# Shaping a nanobody against a DUF3883 protein

The target is a DUF3883 domain-containing protein from the bacterial order Flavobacteriales. The site considered here is made mostly of loops, with short stretches of strand and helix, and it mixes charged and aromatic side chains.

The target's sequence: MGILRKLTKGIQAFSNEVNKPSSFEKGEEFENYVREYLFPIEEYDLVHKTHDYHSNNGDYVESSLKPDFKFRDKKTKKEFYVEVKWRKGYYNRQHKVEWCNGQQLRRYKAIDKKEDKVFIVLGFGDKPARPEEIILFPMSSCNYTGLYDSFLDNYSFYVDKPVFSSYLWKLK

The starting binder, a nanobody: EVQLVESGGGLVQPGRSLTLSCAASGFLRAFPYVGWYRQAPGKQRELVAAIKRGRANYADSVKGRFTISRDNAKNSIYLQMNSLRPEDTALYYCAARRGNEKSFYWGQGTQVTVSS

Computed backbone of the complex, before any changes:
């Protein structure tokens, strides 16, 4: 049942990917990794997922202003957001990894303060389905669009474990 | 868990080149921090070269002469050492660390001796 549906979506996604930039493809693949492996259905309910396409529908515009995922932790019943970024690669001239723009930073900080906790997941490597490094940090600990290695090192996470509830809610 | 095994050390004359290899028994992909360290007799172990998030970093004493690389498909880490000098003589260790850990996994080391 789920296997046939995944195969059908895989075929459709492949057809659509022929017409998309490779950075967009890798972003979608990494979002799938995050949902399937880091925040699995066994531990987290998916409350909402933001769609990444253009629409005249007001609901889609509002959803696109929010982080990629909203989850509910089955153990604590707490809801939270996760924004997912696949490494857009390179350090800038100031030796920082740029992960968002200023408008996104301000928006995520506001949601974190006024609505629900926001966590950021950055993925690094060559293949999004097999990341070489995962960086997981709370939005409350980040004030910059560009991140130095010292910041990233503090929030480096496993690539072969899900995010357990106890780890997530102790993260500062 | 990973086991690391170095190879390629030996006795070489100054100015010559040597390539060190490090074979990992586990999934090297799961170790975003890899590096080469060295320890000369009576000295502290020091960093030679490391790869972190696709970026190589080198000790000042080896910049321009040494090149670190990794091949996740072959579960291998390499150190190309050019223009070797007597002060490069040391036991060379391969190291790898998971992102959410403070401790490195270490190999047993391979001896490099640069002498006339």

Residues are numbered sequentially along each chain, without an antibody numbering scheme. All structures and binding outcomes here come from computation rather than measurement.

At the start, the nanobody's first binding loop, CDR1, meets the target's Glu133 and Asp153. CDR2 shares those partners and also reaches target residues such as Tyr91 and Asp149, while CDR3 lies against the target's Tyr158. Each design makes one mutation in the baseline, meaning the best design so far.

## CDR2 between the tyrosine loop and the acidic residues

What happens with aspartate in place of the binder's Gly54, which has no lasting contact with the target? The design is predicted to bind more tightly and becomes the baseline. Asp54 hydrogen-bonds to the backbone of the target's Tyr90 and rests against Tyr90 and Tyr91. The binder's Arg53 also settles against these tyrosines, and a few other packing contacts shift. The gain probably comes from engaging a target loop that glycine, with no side chain, cannot reach.

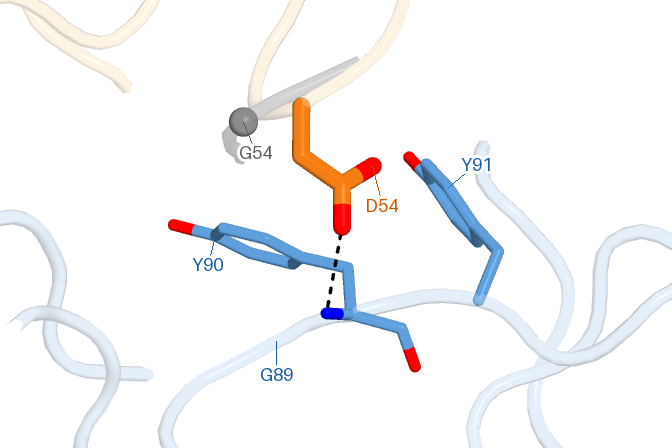
Aspartate (orange) in place of Gly54 (gray), with the target's Gly89, Tyr90 and Tyr91 in blue. Dashes in these pictures mark polar contacts in a single prediction; a bond that most other predictions lack is treated as absent in the text.

Next door, the binder's Arg53 lies against the target's Tyr90, Tyr91 and Leu152 and forms salt bridges with Glu133, Asp149 and Asp153. What does proline in place of Arg53 do? Predicted binding is far weaker, and the baseline stands. No reliable bound structure emerges, so the reason must be inferred: proline has no charge to offer the acids, and its ring may also distort the loop.

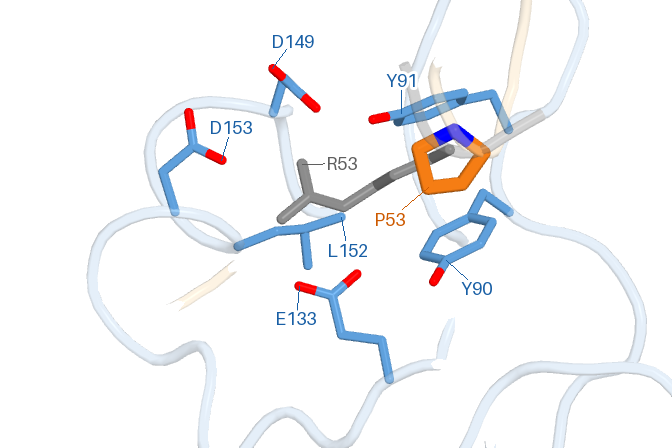
Proline in place of Arg53, overlaid on the baseline pose near the target's Glu133, Asp149 and Asp153.

How does the nanobody fare with arginine in place of Asp54, the residue touching the target's Tyr90 and Tyr91? This design is superior by the score and takes over as the baseline. Arg54 still leans on Tyr90, but now hydrogen-bonds to the backbone of the target's Lys88 and forms salt bridges with Asp126 and Glu132. A long, positive side chain seems to suit this spot because it can lie along the tyrosine and still reach the acids.

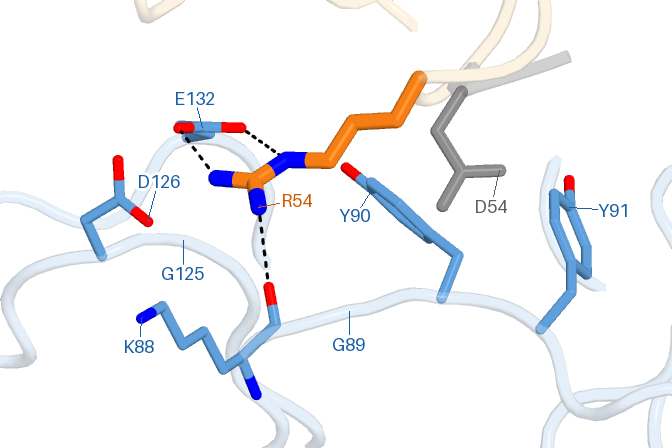
Arginine in place of Asp54, with the target's Lys88, Tyr90, Asp126 and Glu132.

What about glutamine in place of Arg53, the binder's link to the target's Glu133, Asp149 and Asp153? The result is far inferior by the score, so arginine stays. The nanobody cannot be placed on the target with confidence. Glutamine can donate hydrogen bonds, but a neutral amide is probably a poor substitute for a positive charge among clustered carboxylates.

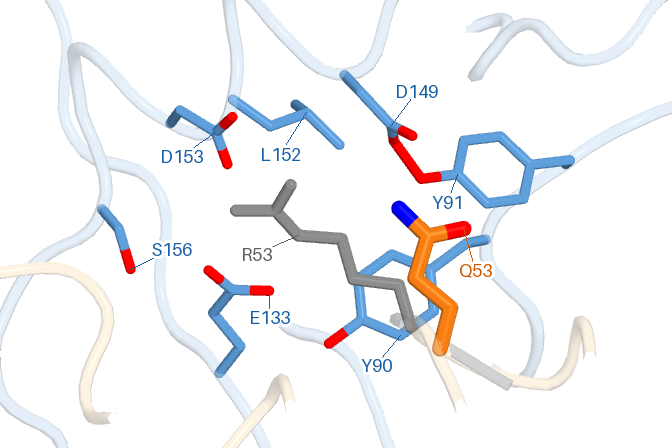
Glutamine in place of Arg53, set on the baseline pose beside the target's Glu133, Asp149 and Asp153.

The binder's Arg54 pairs with the target's Asp126 and Glu132. What follows from glutamate in place of Arg54? The design is predicted to bind much more weakly and is dropped. Glu54 behaves much as aspartate does, bonding to the backbone of the target's Tyr90 and touching Tyr90 and Tyr91. Arginine's salt bridges are gone, as is the one between the binder's Lys52 and the target's Asp149. Contact with the tyrosines apparently cannot make up for those losses.

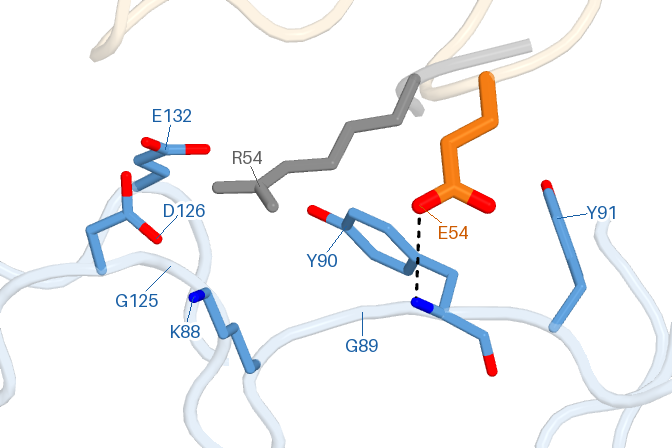
Glutamate in place of Arg54, with the target's Tyr90, Tyr91, Asp126 and Glu132.

Besides pairing with acids, the binder's Arg53 touches the target's Tyr90, Tyr91 and Leu152. How does tyrosine in place of Arg53 compare? By the score it is far inferior, leaving the baseline unchanged. There is no dependable structure to inspect. An aromatic ring could in principle nestle among these neighbours, but it cannot replace the salt bridges.

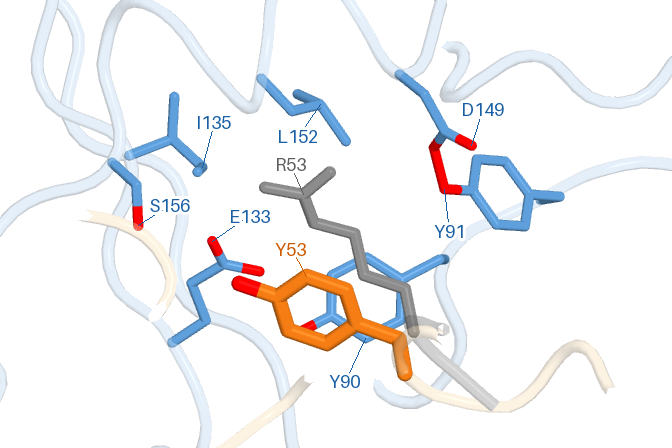
Tyrosine in place of Arg53, overlaid on the baseline pose with the target's Tyr90, Tyr91, Glu133 and Leu152.

What comes of asparagine in place of the binder's Arg54, which reaches the target's Lys88, Tyr90, Asp126 and Glu132? Binding is expected to be much weaker, and Arg54 is kept. Of those partners, Asn54 retains only Tyr90. It likely lacks both the length and the charge to engage the acids.

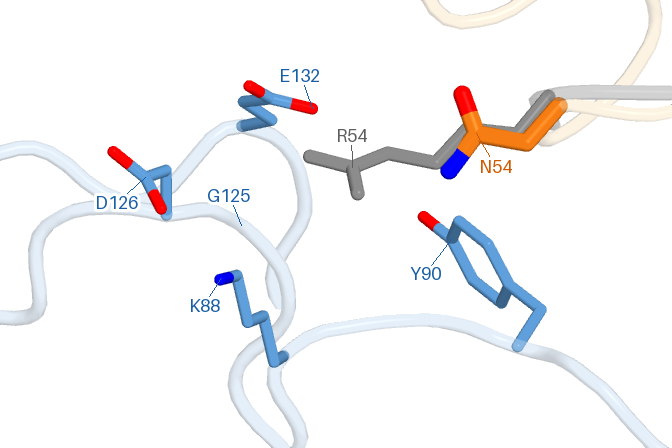
Asparagine in place of Arg54, with the target's Lys88, Tyr90, Asp126 and Glu132.

## CDR1 and the target's Arg130 to Glu133

The binder's Pro32 sits against the target's Glu133. What changes with valine in place of Pro32? Tighter binding is predicted, and this design is the new baseline. Val32 touches the same glutamate, while the binder's Tyr33 loses its hydrogen bond to the target's Asp153, so the contacts do not explain the gain. Perhaps valine fills a similar space while freeing the backbone from proline's constraint.

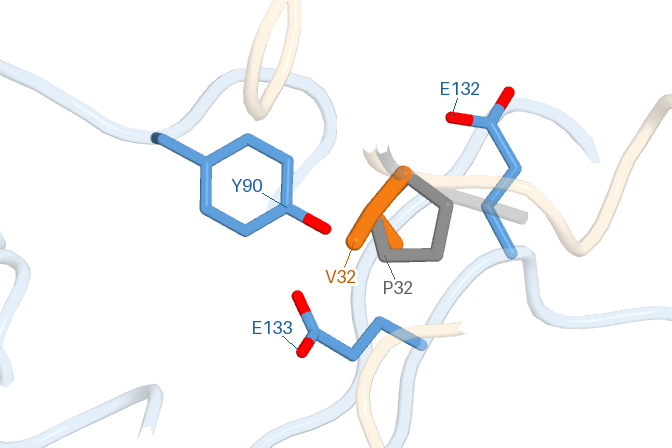
Valine in place of Pro32, with the target's Tyr90, Glu132 and Glu133.

And arginine in place of Val32, at that same contact with the target's Glu133? This design is far inferior by the score, so valine remains. Yet Arg32 keeps touching Glu133 and adds a salt bridge to the target's Glu132 and a hydrogen bond to its backbone. Elsewhere, the binder's Arg29 and Tyr33 gain hydrogen bonds, while its Gly99 loses one to the target's Ser156. These changes give no clear account of so large a drop, though the bulkier side chain may disturb how the loops sit.

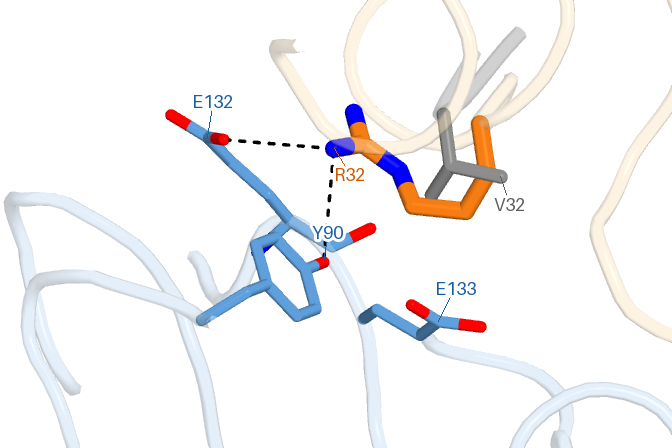
Arginine in place of Val32, with the target's Tyr90, Glu132 and Glu133.

The binder's Arg29 lies against the target's Arg130 and hydrogen-bonds to its backbone, bringing like charges close together. What is the effect of leucine in place of Arg29? The nanobody is predicted to bind far more weakly, and the mutation is discarded. Leu29 finds no stable partner, and the nanobody adopts a different pose. The backbone hydrogen bond, which leucine's side chain cannot make, may help position the binder and outweigh any repulsion.

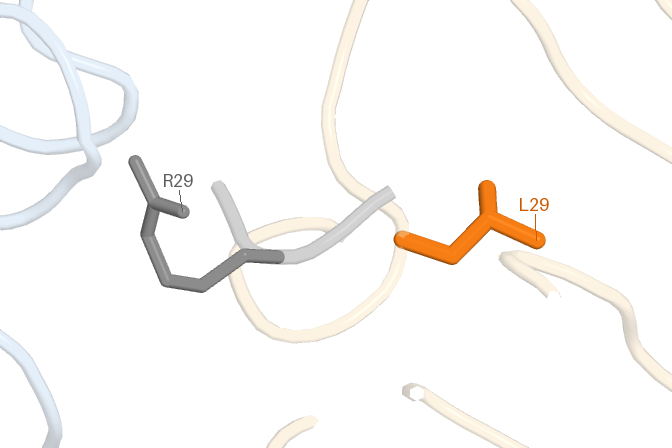
Leucine in place of Arg29, with the earlier binder overlaid on the new pose and no target residue near enough to draw.

## CDR2 and the carboxylates around it

What does asparagine in place of the binder's Arg53 bring to the contact with the target's Glu133, Asp149 and Asp153? Much weaker binding is predicted, so the baseline holds. The modelled complex is too uncertain to read contacts from. Asparagine is neutral like glutamine and shorter still, and presumably leaves the acids without this charged partner.

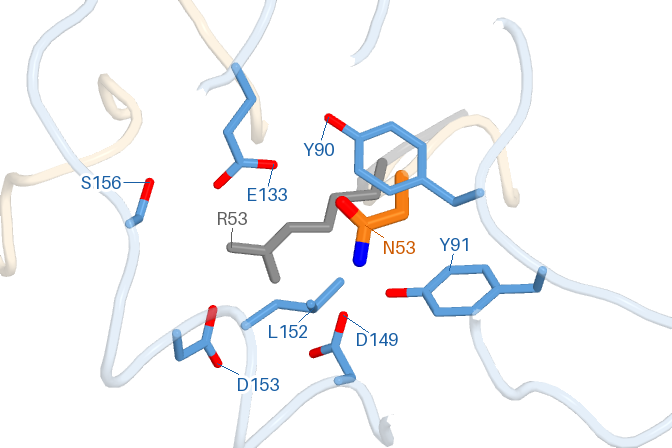
Asparagine in place of Arg53, laid on the baseline pose near the target's Glu133, Asp149 and Asp153.

How about threonine in place of Arg53, which spans those target acids and the neighbouring tyrosines? The design comes out far inferior by the score and is set aside. It yields no trustworthy pose. Small and branched, threonine probably supplies neither arginine's extended packing surface nor its electrostatic attraction.

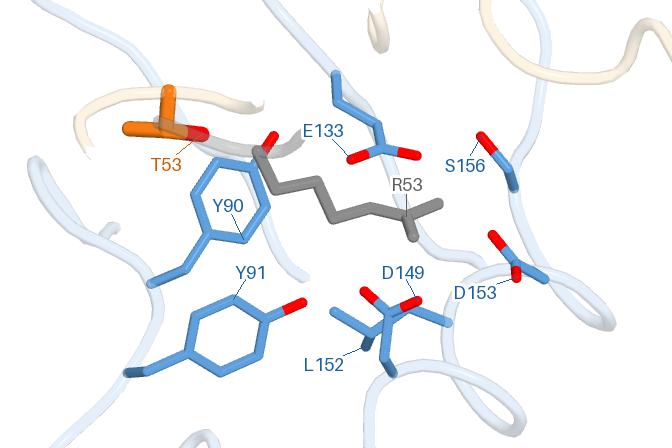
Threonine in place of Arg53, set on the baseline pose with the target's Tyr90, Tyr91, Glu133, Asp149 and Asp153.

With Val32 now in the binder, what happens with glycine in place of Arg54, the partner of the target's Lys88, Tyr90, Asp126 and Glu132? Restoring the starting residue is predicted to make binding far weaker, and arginine is retained. Gly54 again makes no persistent contact, which supports the idea that the side chain's interactions give this position its value.

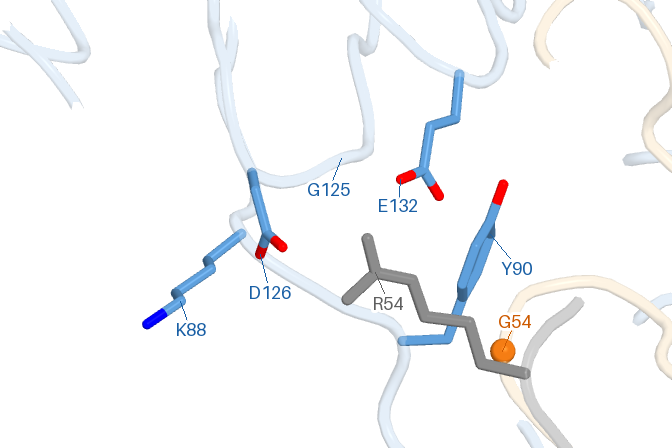
Glycine in place of Arg54, with the target's Lys88, Tyr90, Asp126 and Glu132.

How does histidine in place of the binder's Arg53 do at the salt bridges to the target's Glu133, Asp149 and Asp153? It is far inferior by the score, and the baseline carries on. No convincing binding arrangement is found. Histidine can take up a proton, but it is usually uncharged near neutral pH and has less reach than arginine, either of which could matter here.

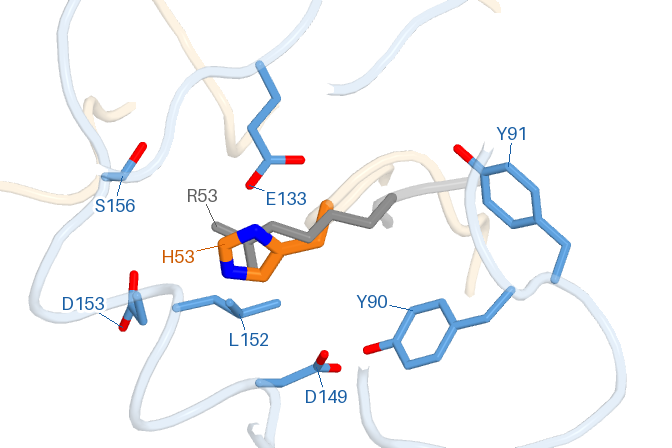
Histidine in place of Arg53, with the target's Tyr90, Tyr91, Glu133, Asp149 and Asp153.

What results from phenylalanine in place of Arg53, where the binder meets the target's Tyr90, Tyr91, Leu152 and the adjacent acids? The design is predicted to bind much more weakly and is not adopted. Its position on the target is unresolved. A nonpolar ring would probably cover the carboxylates while offering them neither charge nor hydrogen bonds.

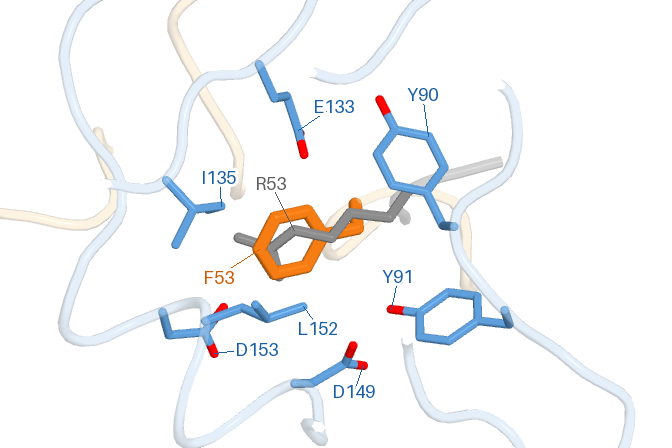
Phenylalanine in place of Arg53, overlaid on the baseline pose with the target's Tyr90, Tyr91, Glu133, Asp149, Leu152 and Asp153.

## The whole interface

The best design carries valine in place of Pro32 and arginine in place of Gly54. It is far superior to the starting nanobody by the score, and its interface is predicted with confidence.

Its sequence: EVQLVESGGGLVQPGRSLTLSCAASGFLRAFVYVGWYRQAPGKQRELVAAIKRRRANYADSVKGRFTISRDNAKNSIYLQMNSLRPEDTALYYCAARRGNEKSFYWGQGTQVTVSS

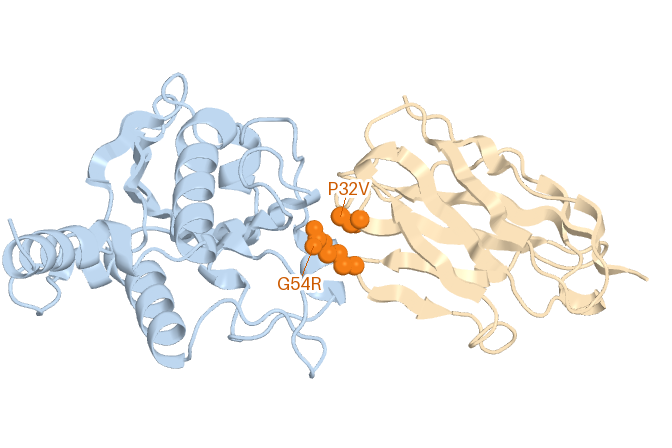
The final complex, with the target in pale blue, the binder in pale orange, and the binder's Val32 and Arg54 side chains as orange spheres.

Above all, the predictions favor long, positive side chains in CDR2, facing the target's acids. The binder's Arg53 pairs with Glu133, Asp149 and Asp153 while lying against the target's tyrosines, and no polar, aromatic or proline replacement tried comes close. At binder position 54, aspartate improves on glycine, but arginine does best, probably because it reaches the target's Asp126 and Glu132.

In CDR1, the predictions favor compact valine at position 32, and arginine over leucine at position 29, where it bonds to the target's backbone. Other binder residues support the modelled interface but are untested by mutation: Lys52 and Arg97 pair with the target's Asp153, Arg55 bonds to its His95, and Gly99 and Asn100 bond to its Ser156.

The changes to avoid, by these predictions, are giving up the arginines at positions 53 and 54, and trading Arg29 for a nonpolar residue just because a like charge is nearby. Nor does every acid call for another arginine: at position 32, one gains a salt bridge and still leaves the design far inferior by the score.